# Nanobody variants against an alphaproteobacterial head-tail joining protein

The target was a head-tail joining protein from Alphaproteobacteria.

Target sequence: MSAFSRAVDAAFRNVDIASDAIYQVGGAGLQTNVRVILSSPDRVAQFSSGRFVVDSVGLEVRVADAPELAVDDMFIIGTDTYVVIGAPERDSQRLVWSAEVKLAV

Starting nanobody (residues numbered sequentially along each chain): QVQLVESGGGLVQPGRSLRLSCAASGYLSDVNIRAWYRQAPGKQRELVASIGSSGRALYADSVKGRFTISRDNGKNTVYLQMNSLKPEDTAVYYCNVIGTDYWGQGTQVTVSS

Computed backbone of the complex, before any changes:
Amino acid sequence: MSAFSRAVDAAFRNVDIASDAIYQVGGAGLQTNVRVILSSPDRVAQFSSGRFVVDSVGLEVRVADAPELAVDDMFIIGTDTYVVIGAPERDSQRLVWSAEVKLAV
Amino acid sequence: QVQLVESGGGLVQPGRSLRLSCAASGYLSDVNIRAWYRQAPGKQRELVASIGSSGRALYADSVKGRFTISRDNGKNTVYLQMNSLKPEDTAVYYCNVIGTDYWGQGTQVTVSS
Repeated sequence: MSAFSRAVDAAFRNVDIASDAIYQVGGAGLQTNVRVILSSPDRVAQFSSGRFVVDSVGLEVRVADAPELAVDDMFIIGTDTYVVIGAPERDSQRLVWSAEVKLAV
Repeated sequence: QVQLVESGGGLVQPGRSLRLSCAASGYLSDVNIRAWYRQAPGKQRELVASIGSSGRALYADSVKGRFTISRDNGKNTVYLQMNSLKPEDTAVYYCNVIGTDYWGQGTQVTVSS
């Protein structure tokens, strides 16, 4: 286990950085509890009139917690439900997924 | 808010096909996951199939290869094509928008010889 792996785990345990979420593959089936890191939507949500409908945020989750993360997977965080809207990307060490998510109605 | 209306249920013989429809009215985000559930008498409601806005579909093992879920975003409608129907497919079929309390009233499917 590398220093990078330990630092990643510490970030996801940090209550100021990560949040509790319920992860659900394809929005259906079993729900599991995971830790996620959300990026602020403010910097993305201020697109011009041509793209102002999109309200998306960045989300990170450890690969071990969602090994087959894909488009249309869901994360429930508090009262908000987010849906993965683009192909997730793993970091070079395959420890963390990065994905674009959007609030579901 | 959002109303879901199922249609297409009925009584059919084993081995036949049915196509269910679920039309949604009202506002839905363009990012939603639509699902079909079913509930047989005395049993728990179970997921049959789901389809996301990308068109990615998931199926229960009991229906894989026989059922196909699809969606028409222009009509805000989801379909369930049910082929090779078996008596164990007999149930009330409900549509739902996953992550919400929006449910249809259900449509009865009965497969009997």

All structures and outcomes here were computed by modelling the complex, and none was measured in an assay.

## The CDR loops around target Asp72, Met74 and the C-terminus

Gly52Leu, in CDR2, was predicted to weaken binding relative to the starting design, which served as the first baseline. Binder Gly52 had only grazed target Asp72, and the leucine variant could not be placed on the target with confidence. A new side chain may have been hard to accommodate among the neighbors it had in this design. The edit was not kept.

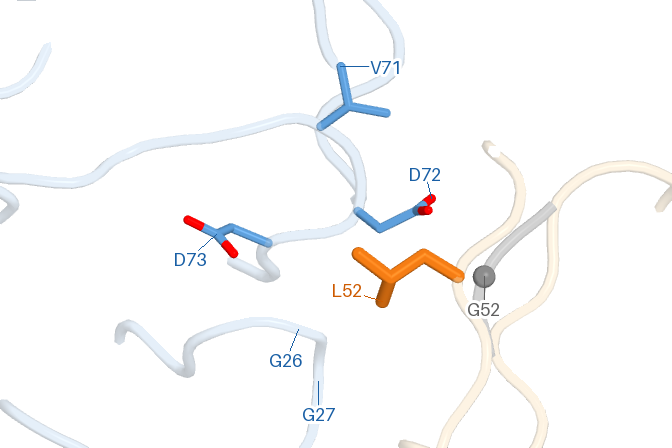
Gly52Leu laid onto the earlier pose near target Gly26, Gly27 and Asp72, with the old side chain in gray, the new one in orange and target residues in blue. The close-ups each come from a single predicted structure, whose polar contacts are dashed; only those that persist from model to model count as bonds in the text.

With Ser29Trp, in CDR1, predicted affinity was lower. The binder's serine had rested against Val105, the target's last residue, whereas the tryptophan variant had no reliable binding mode. An indole ring could in principle cover a valine well, but it was probably too large for this spot. Serine stayed.

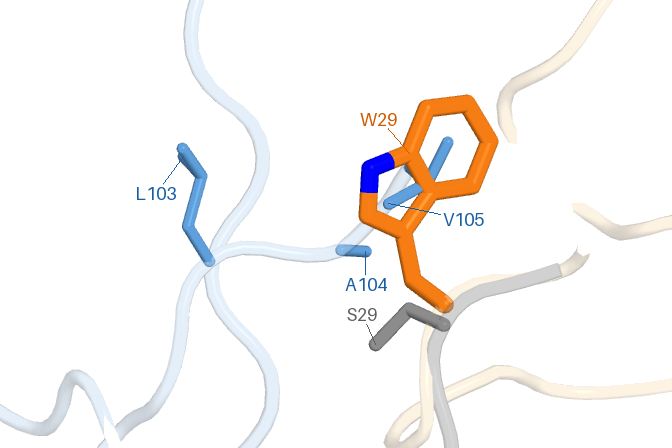
Ser29Trp laid onto the earlier pose beside target Leu103, Ala104 and Val105.

Thr100Ala, in CDR3, left predicted binding essentially unchanged. Binder Thr100 had packed against target Val105, and the shorter alanine only brushed it. That packing apparently contributed little, since it could be given up at no clear cost. The baseline kept its threonine.

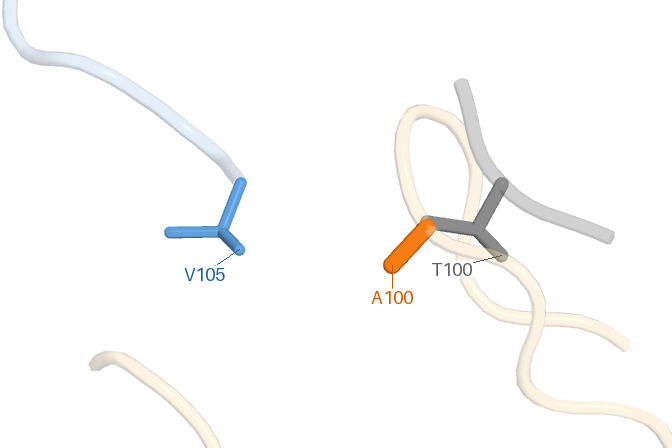
Thr100Ala next to target Val105.

Ile98Phe, also in CDR3, was computed to be unfavorable. The binder's isoleucine had lain against target Gly27, Ala28 and Met74, and with phenylalanine the model found no dependable placement. Both side chains are hydrophobic, so shape was the likelier problem: a rigid, flat ring may not fit where a compact branched chain meets the target loop. The edit was dropped.

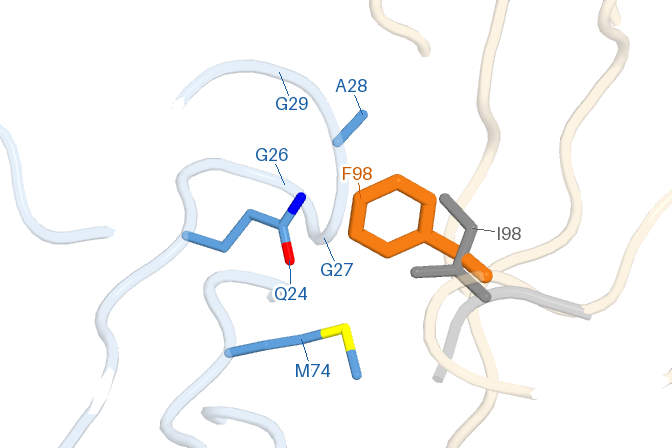
Ile98Phe laid onto the earlier pose near target Gly27, Ala28 and Met74.

Predicted binding was reduced by Asp30Phe, in CDR1. Binder Asp30 had formed a salt bridge with target Lys102, which an uncharged phenylalanine cannot reproduce, and the variant's pose was uncertain. Either the missing charge or the added bulk could have been responsible. Aspartate was retained.

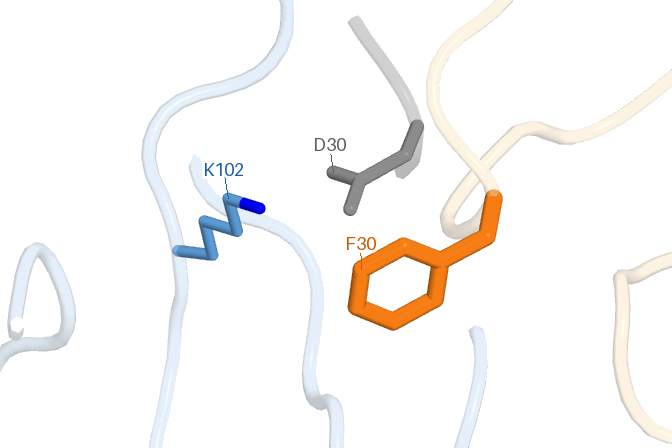
Asp30Phe beside target Lys102.

Leu28Ile + Leu58Asn, pairing a CDR1 edit with one in CDR2, was predicted to destabilize the complex. Binder Leu28 had made no consistent contact with the target, while binder Leu58 had lain against target Gly26. The variant gave no trustworthy pose. Asparagine may have been a poor substitute for that nonpolar contact, but isoleucine could also have altered the shape of CDR1, and the effects could not be separated. Neither edit was carried forward.

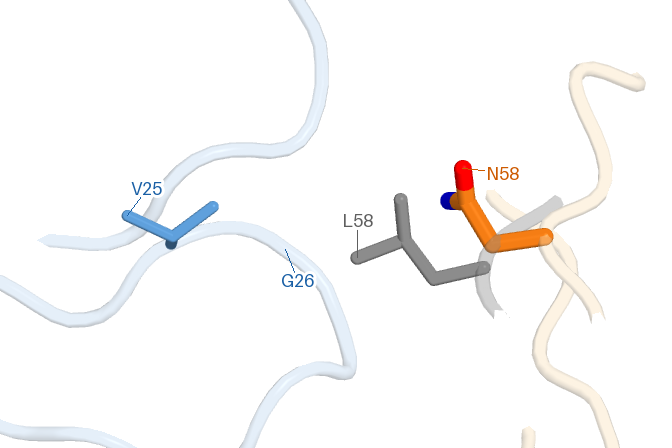
The Leu58Asn edit of the pair, near target Val25 and Gly26.

For Gly99Asn, in CDR3, predicted affinity was higher. Binder Gly99 had made only glancing contact with target Met74 and Thr81. Asparagine still touched these lightly and also reached target Gln24, Gln31, Ile76 and Val105. A small amide plausibly suited this mixture of polar and nonpolar neighbors, and replacing glycine may have made the loop less flexible, although no firm contact accounted for the gain. This variant became the baseline.

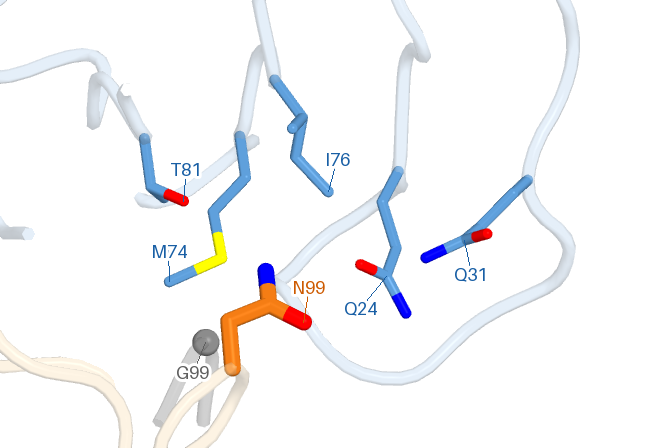
Gly99Asn among target Gln24, Gln31, Met74, Ile76 and Thr81.

## CDR2 and the target loops at Gly26 and Asp72

Arg56Trp was computed to be strongly unfavorable. Binder Arg56 had donated a hydrogen bond to the backbone of target Val71 and formed a salt bridge with target Asp73. With tryptophan, the nanobody no longer settled into a credible pose. A long, positively charged side chain seemed well matched to this acidic stretch, where a bulky neutral ring could offer neither the charge nor the same reach. Arginine remained.

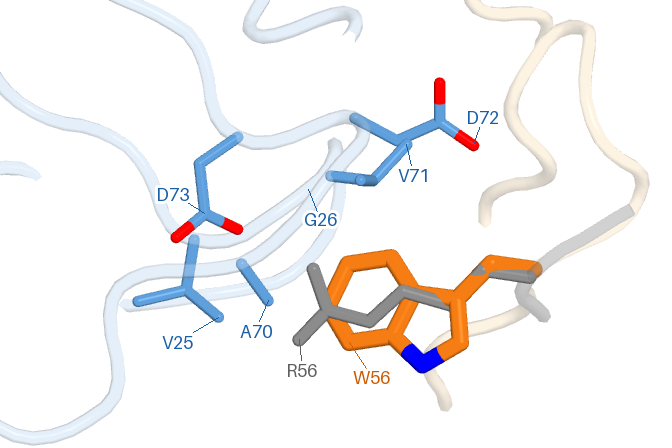
Arg56Trp near target Val71, Asp72 and Asp73.

Ser53Tyr was predicted to strengthen binding. Binder Ser53 had scarcely reached target Asp72. Tyrosine hydrogen-bonded to that residue through its own backbone and packed against target Ile85, suggesting that the ring had found unused hydrophobic surface.

Contacts shifted elsewhere too. Binder Asn32 came to lie against target Ala104 and Val105 and hydrogen-bonded to the Val105 backbone. Meanwhile, binder Asp30 lost its salt bridge to target Lys102, and binder Val31 and Leu58 lost their packing against target Val83 and Gly26, respectively. The gains evidently outweighed these losses in the model, and Tyr53 joined Asn99 in the baseline.

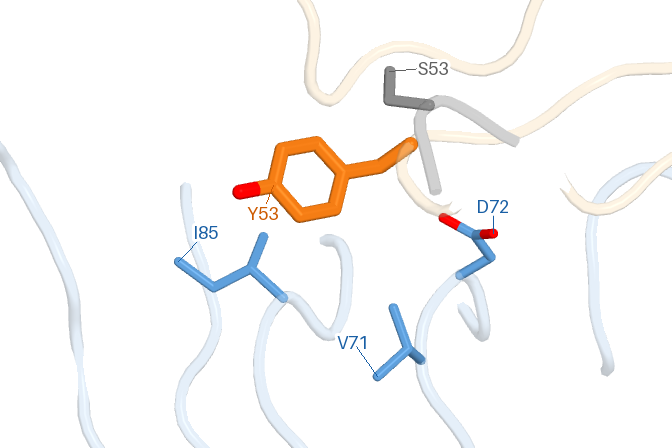
Ser53Tyr beside target Val71, Asp72 and Ile85.

With Gly55Arg + Leu58Lys, predicted affinity was much lower. Binder Gly55 had skimmed target Asp72, but the arginine made no lasting contact with the target. Binder Leu58, by then only lightly touching target Gly27 and Ala28, gave way to a lysine that packed against target Gly26 and hydrogen-bonded to its backbone.

These contacts did not explain so large a loss. The CDR2 turn may have needed glycine's backbone freedom, or the added positive charges may have been poorly tolerated near binder Arg56. Neither edit was tested alone, and both were discarded.

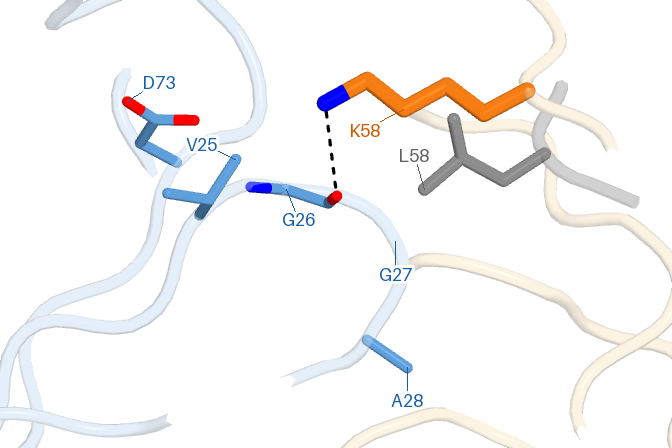
The Leu58Lys edit of the pair, near target Gly26, Gly27 and Ala28.

Ser54Arg was predicted to destabilize the complex severely. Binder Ser54 had hydrogen-bonded to target Asp72 through both its backbone and its side chain, and the arginine variant could not be positioned reliably. Although arginine complements aspartate in charge, it was probably too long to preserve this close-range arrangement. The baseline did not change.

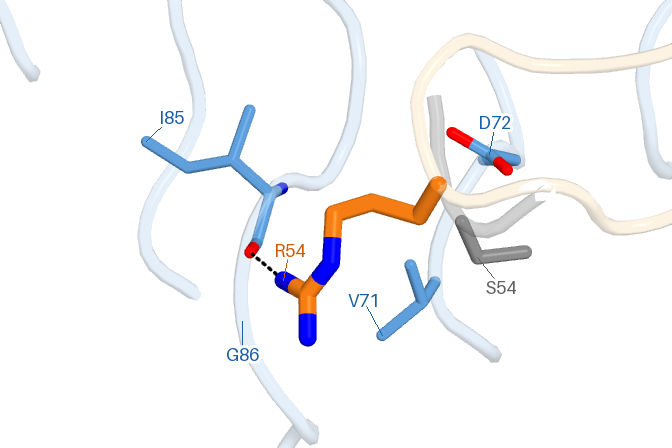
Ser54Arg near target Val71, Asp72 and Ile85.

## CDR1 and CDR2 across the target's strands and adjoining loops

Predicted binding was greatly improved by Ile33Gln + Gly52Leu. Binder Ile33, in CDR1, had packed against target Gly27, Asp72 and Met74. Glutamine kept the Met74 contact and hydrogen-bonded to the backbones of target Gly27 and Asp72, linking the two loops through an amide that isoleucine lacks. At binder position 52, leucine packed against target Gly26 and Asp72, where glycine had barely reached the surface.

Elsewhere, binder Leu28 gained packing against target Val105, the salt bridge from binder Asp30 to target Lys102 returned, and binder Val31 moved from target Ile85 back to Val83. Binder Ile98 and Asn99 lost their packing against target Met74.

Gly52Leu alone had been computed to be unfavorable in the starting design. Glutamine may have made room for the leucine, but Tyr53 and Asn99 had also arrived since then, and Ile33Gln was never tried alone. The gain could therefore be assigned only to the pair, and both edits entered the baseline.

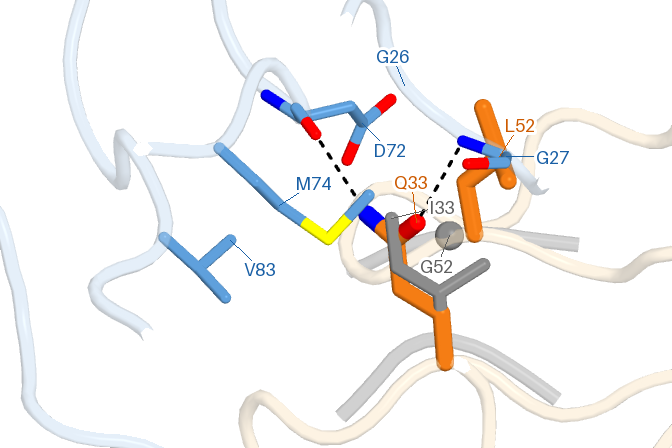
Ile33Gln + Gly52Leu among target Gly26, Gly27, Asp72, Met74 and Val83.

Ser29Met was computed to be unfavorable. In this baseline, binder Ser29 sat against target Ala104, whereas methionine only grazed target Lys102 and Leu103. Binder Leu28 also lost its packing against target Val105, as did binder Asn32 against target Ala104. Together with the tryptophan variant, this suggested that a small residue at position 29 let CDR1 lie close to the target's C-terminus. Serine was kept.

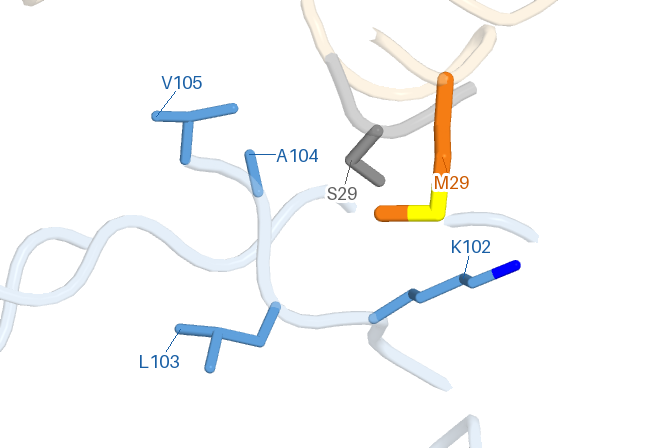
Ser29Met alongside target Lys102, Leu103, Ala104 and Val105.

Tyr53Val was predicted to weaken binding. The binder's tyrosine had by now spread across target Val71, Val83 and Ile85. Valine preserved the backbone hydrogen bond to target Asp72 but, of that hydrophobic patch, reached only Val83. Binder Leu28 lost its packing against target Val105, binder Val31 left target Val83, and binder Asn32 lost its hydrogen bond to the target Val105 backbone. New packing of binder Thr100 against target Val105 did not compensate.

Since tyrosine had outperformed both serine and valine, the ring's broad coverage seemed to matter beyond hydrophobicity or the backbone bond alone. Tyr53 stayed.

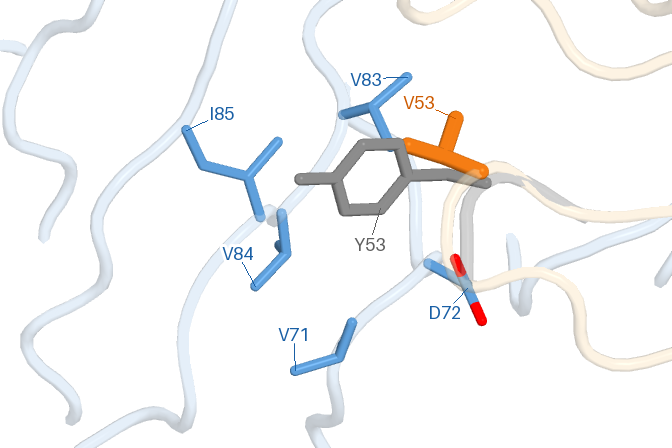
Tyr53Val near target Val71, Asp72, Val83 and Ile85.

For Leu28Gly, predicted affinity was lower. Binder Leu28 had packed against target Val105, and glycine made no persistent contact. Binder Asn32 also lost its packing against target Ala104 and Val105, along with its hydrogen bond to the Val105 backbone. Binder Gln33 gained contact with target Val83, and binder Ile98 and Asn99 regained target Met74, but this did not offset the losses. The leucine probably helped hold CDR1 in shape as well as touching the target, and it was retained.

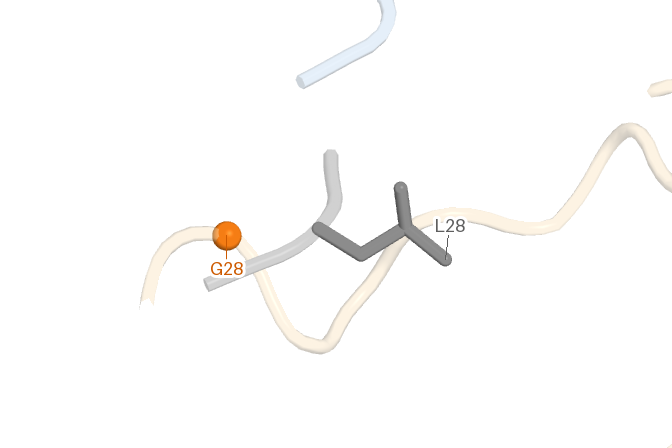
Leu28Gly with the old binder laid onto the new pose, and no target residue close enough to be drawn.

Ser54Arg, tried on the baseline that now contained Gln33 and Leu52, was again predicted to weaken binding sharply. This time the pose could be interpreted. The serine's hydrogen bonds to target Asp72 were gone, and arginine bonded instead to the backbone of target Ile85. Neighboring binder Tyr53 lost its packing against target Val71 and Val83. The long side chain thus appeared to disturb both the polar anchor and the hydrophobic contact beside it. The edit was not adopted.

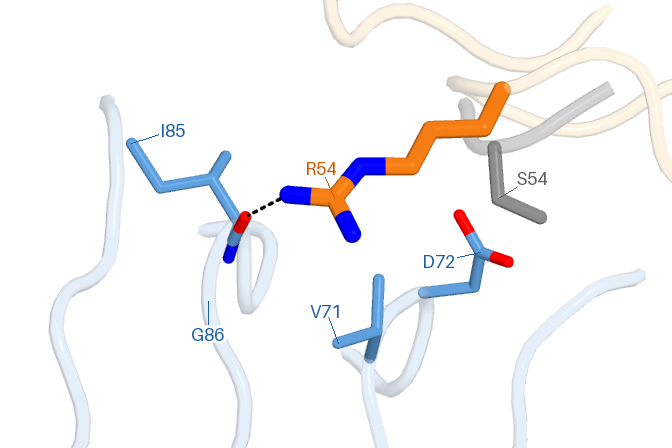
Ser54Arg near target Val71, Asp72, Ile85 and Gly86.

## The assembled interface

The best design overall carried Ile33Gln + Gly52Leu + Ser53Tyr + Gly99Asn. Its predicted affinity was much higher than that of the starting nanobody, and its interface was modelled with confidence.

Final sequence: QVQLVESGGGLVQPGRSLRLSCAASGYLSDVNQRAWYRQAPGKQRELVASILYSGRALYADSVKGRFTISRDNGKNTVYLQMNSLKPEDTAVYYCNVINTDYWGQGTQVTVSS

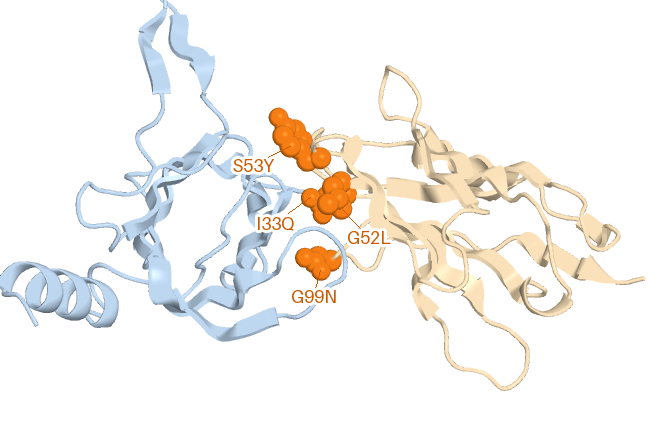
The whole final complex, with the target in pale blue, the binder in pale orange and the side chains that differ from the start as orange spheres.

Around target Asp72, the predictions favored a small hydrogen-bonding serine at binder position 54 and a broad aromatic side chain at 53, covering target Val71, Val83 and Ile85. They favored binder Gln33 and Leu52 as a pair, with the amide bonding to the backbones of target Gly27 and Asp72 and the leucine packing against target Gly26 and Asp72. Arginine was preferred to tryptophan at binder position 56, although its early salt bridge was not among the final contacts.

Along the target's C-terminal stretch, the predictions favored hydrophobic binder Leu28 against target Val105, small Ser29 against target Ala104 and acidic Asp30 opposite target Lys102. Binder Val31 and Asn32, never edited, completed this surface. In CDR3, they favored compact Ile98 against target Gly27 and polar Asn99, which ended up hydrogen-bonded to target Gln24. Binder Tyr102 also packed against target Val105, while threonine and alanine at binder position 100 were about equivalent when compared.

The predictions argued against large side chains at binder positions 29 and 54, phenylalanine at 30 or 98, valine at 53, glycine at 28, leucine at 52 as a lone edit to the starting design, and the pairs Leu28Ile + Leu58Asn and Gly55Arg + Leu58Lys.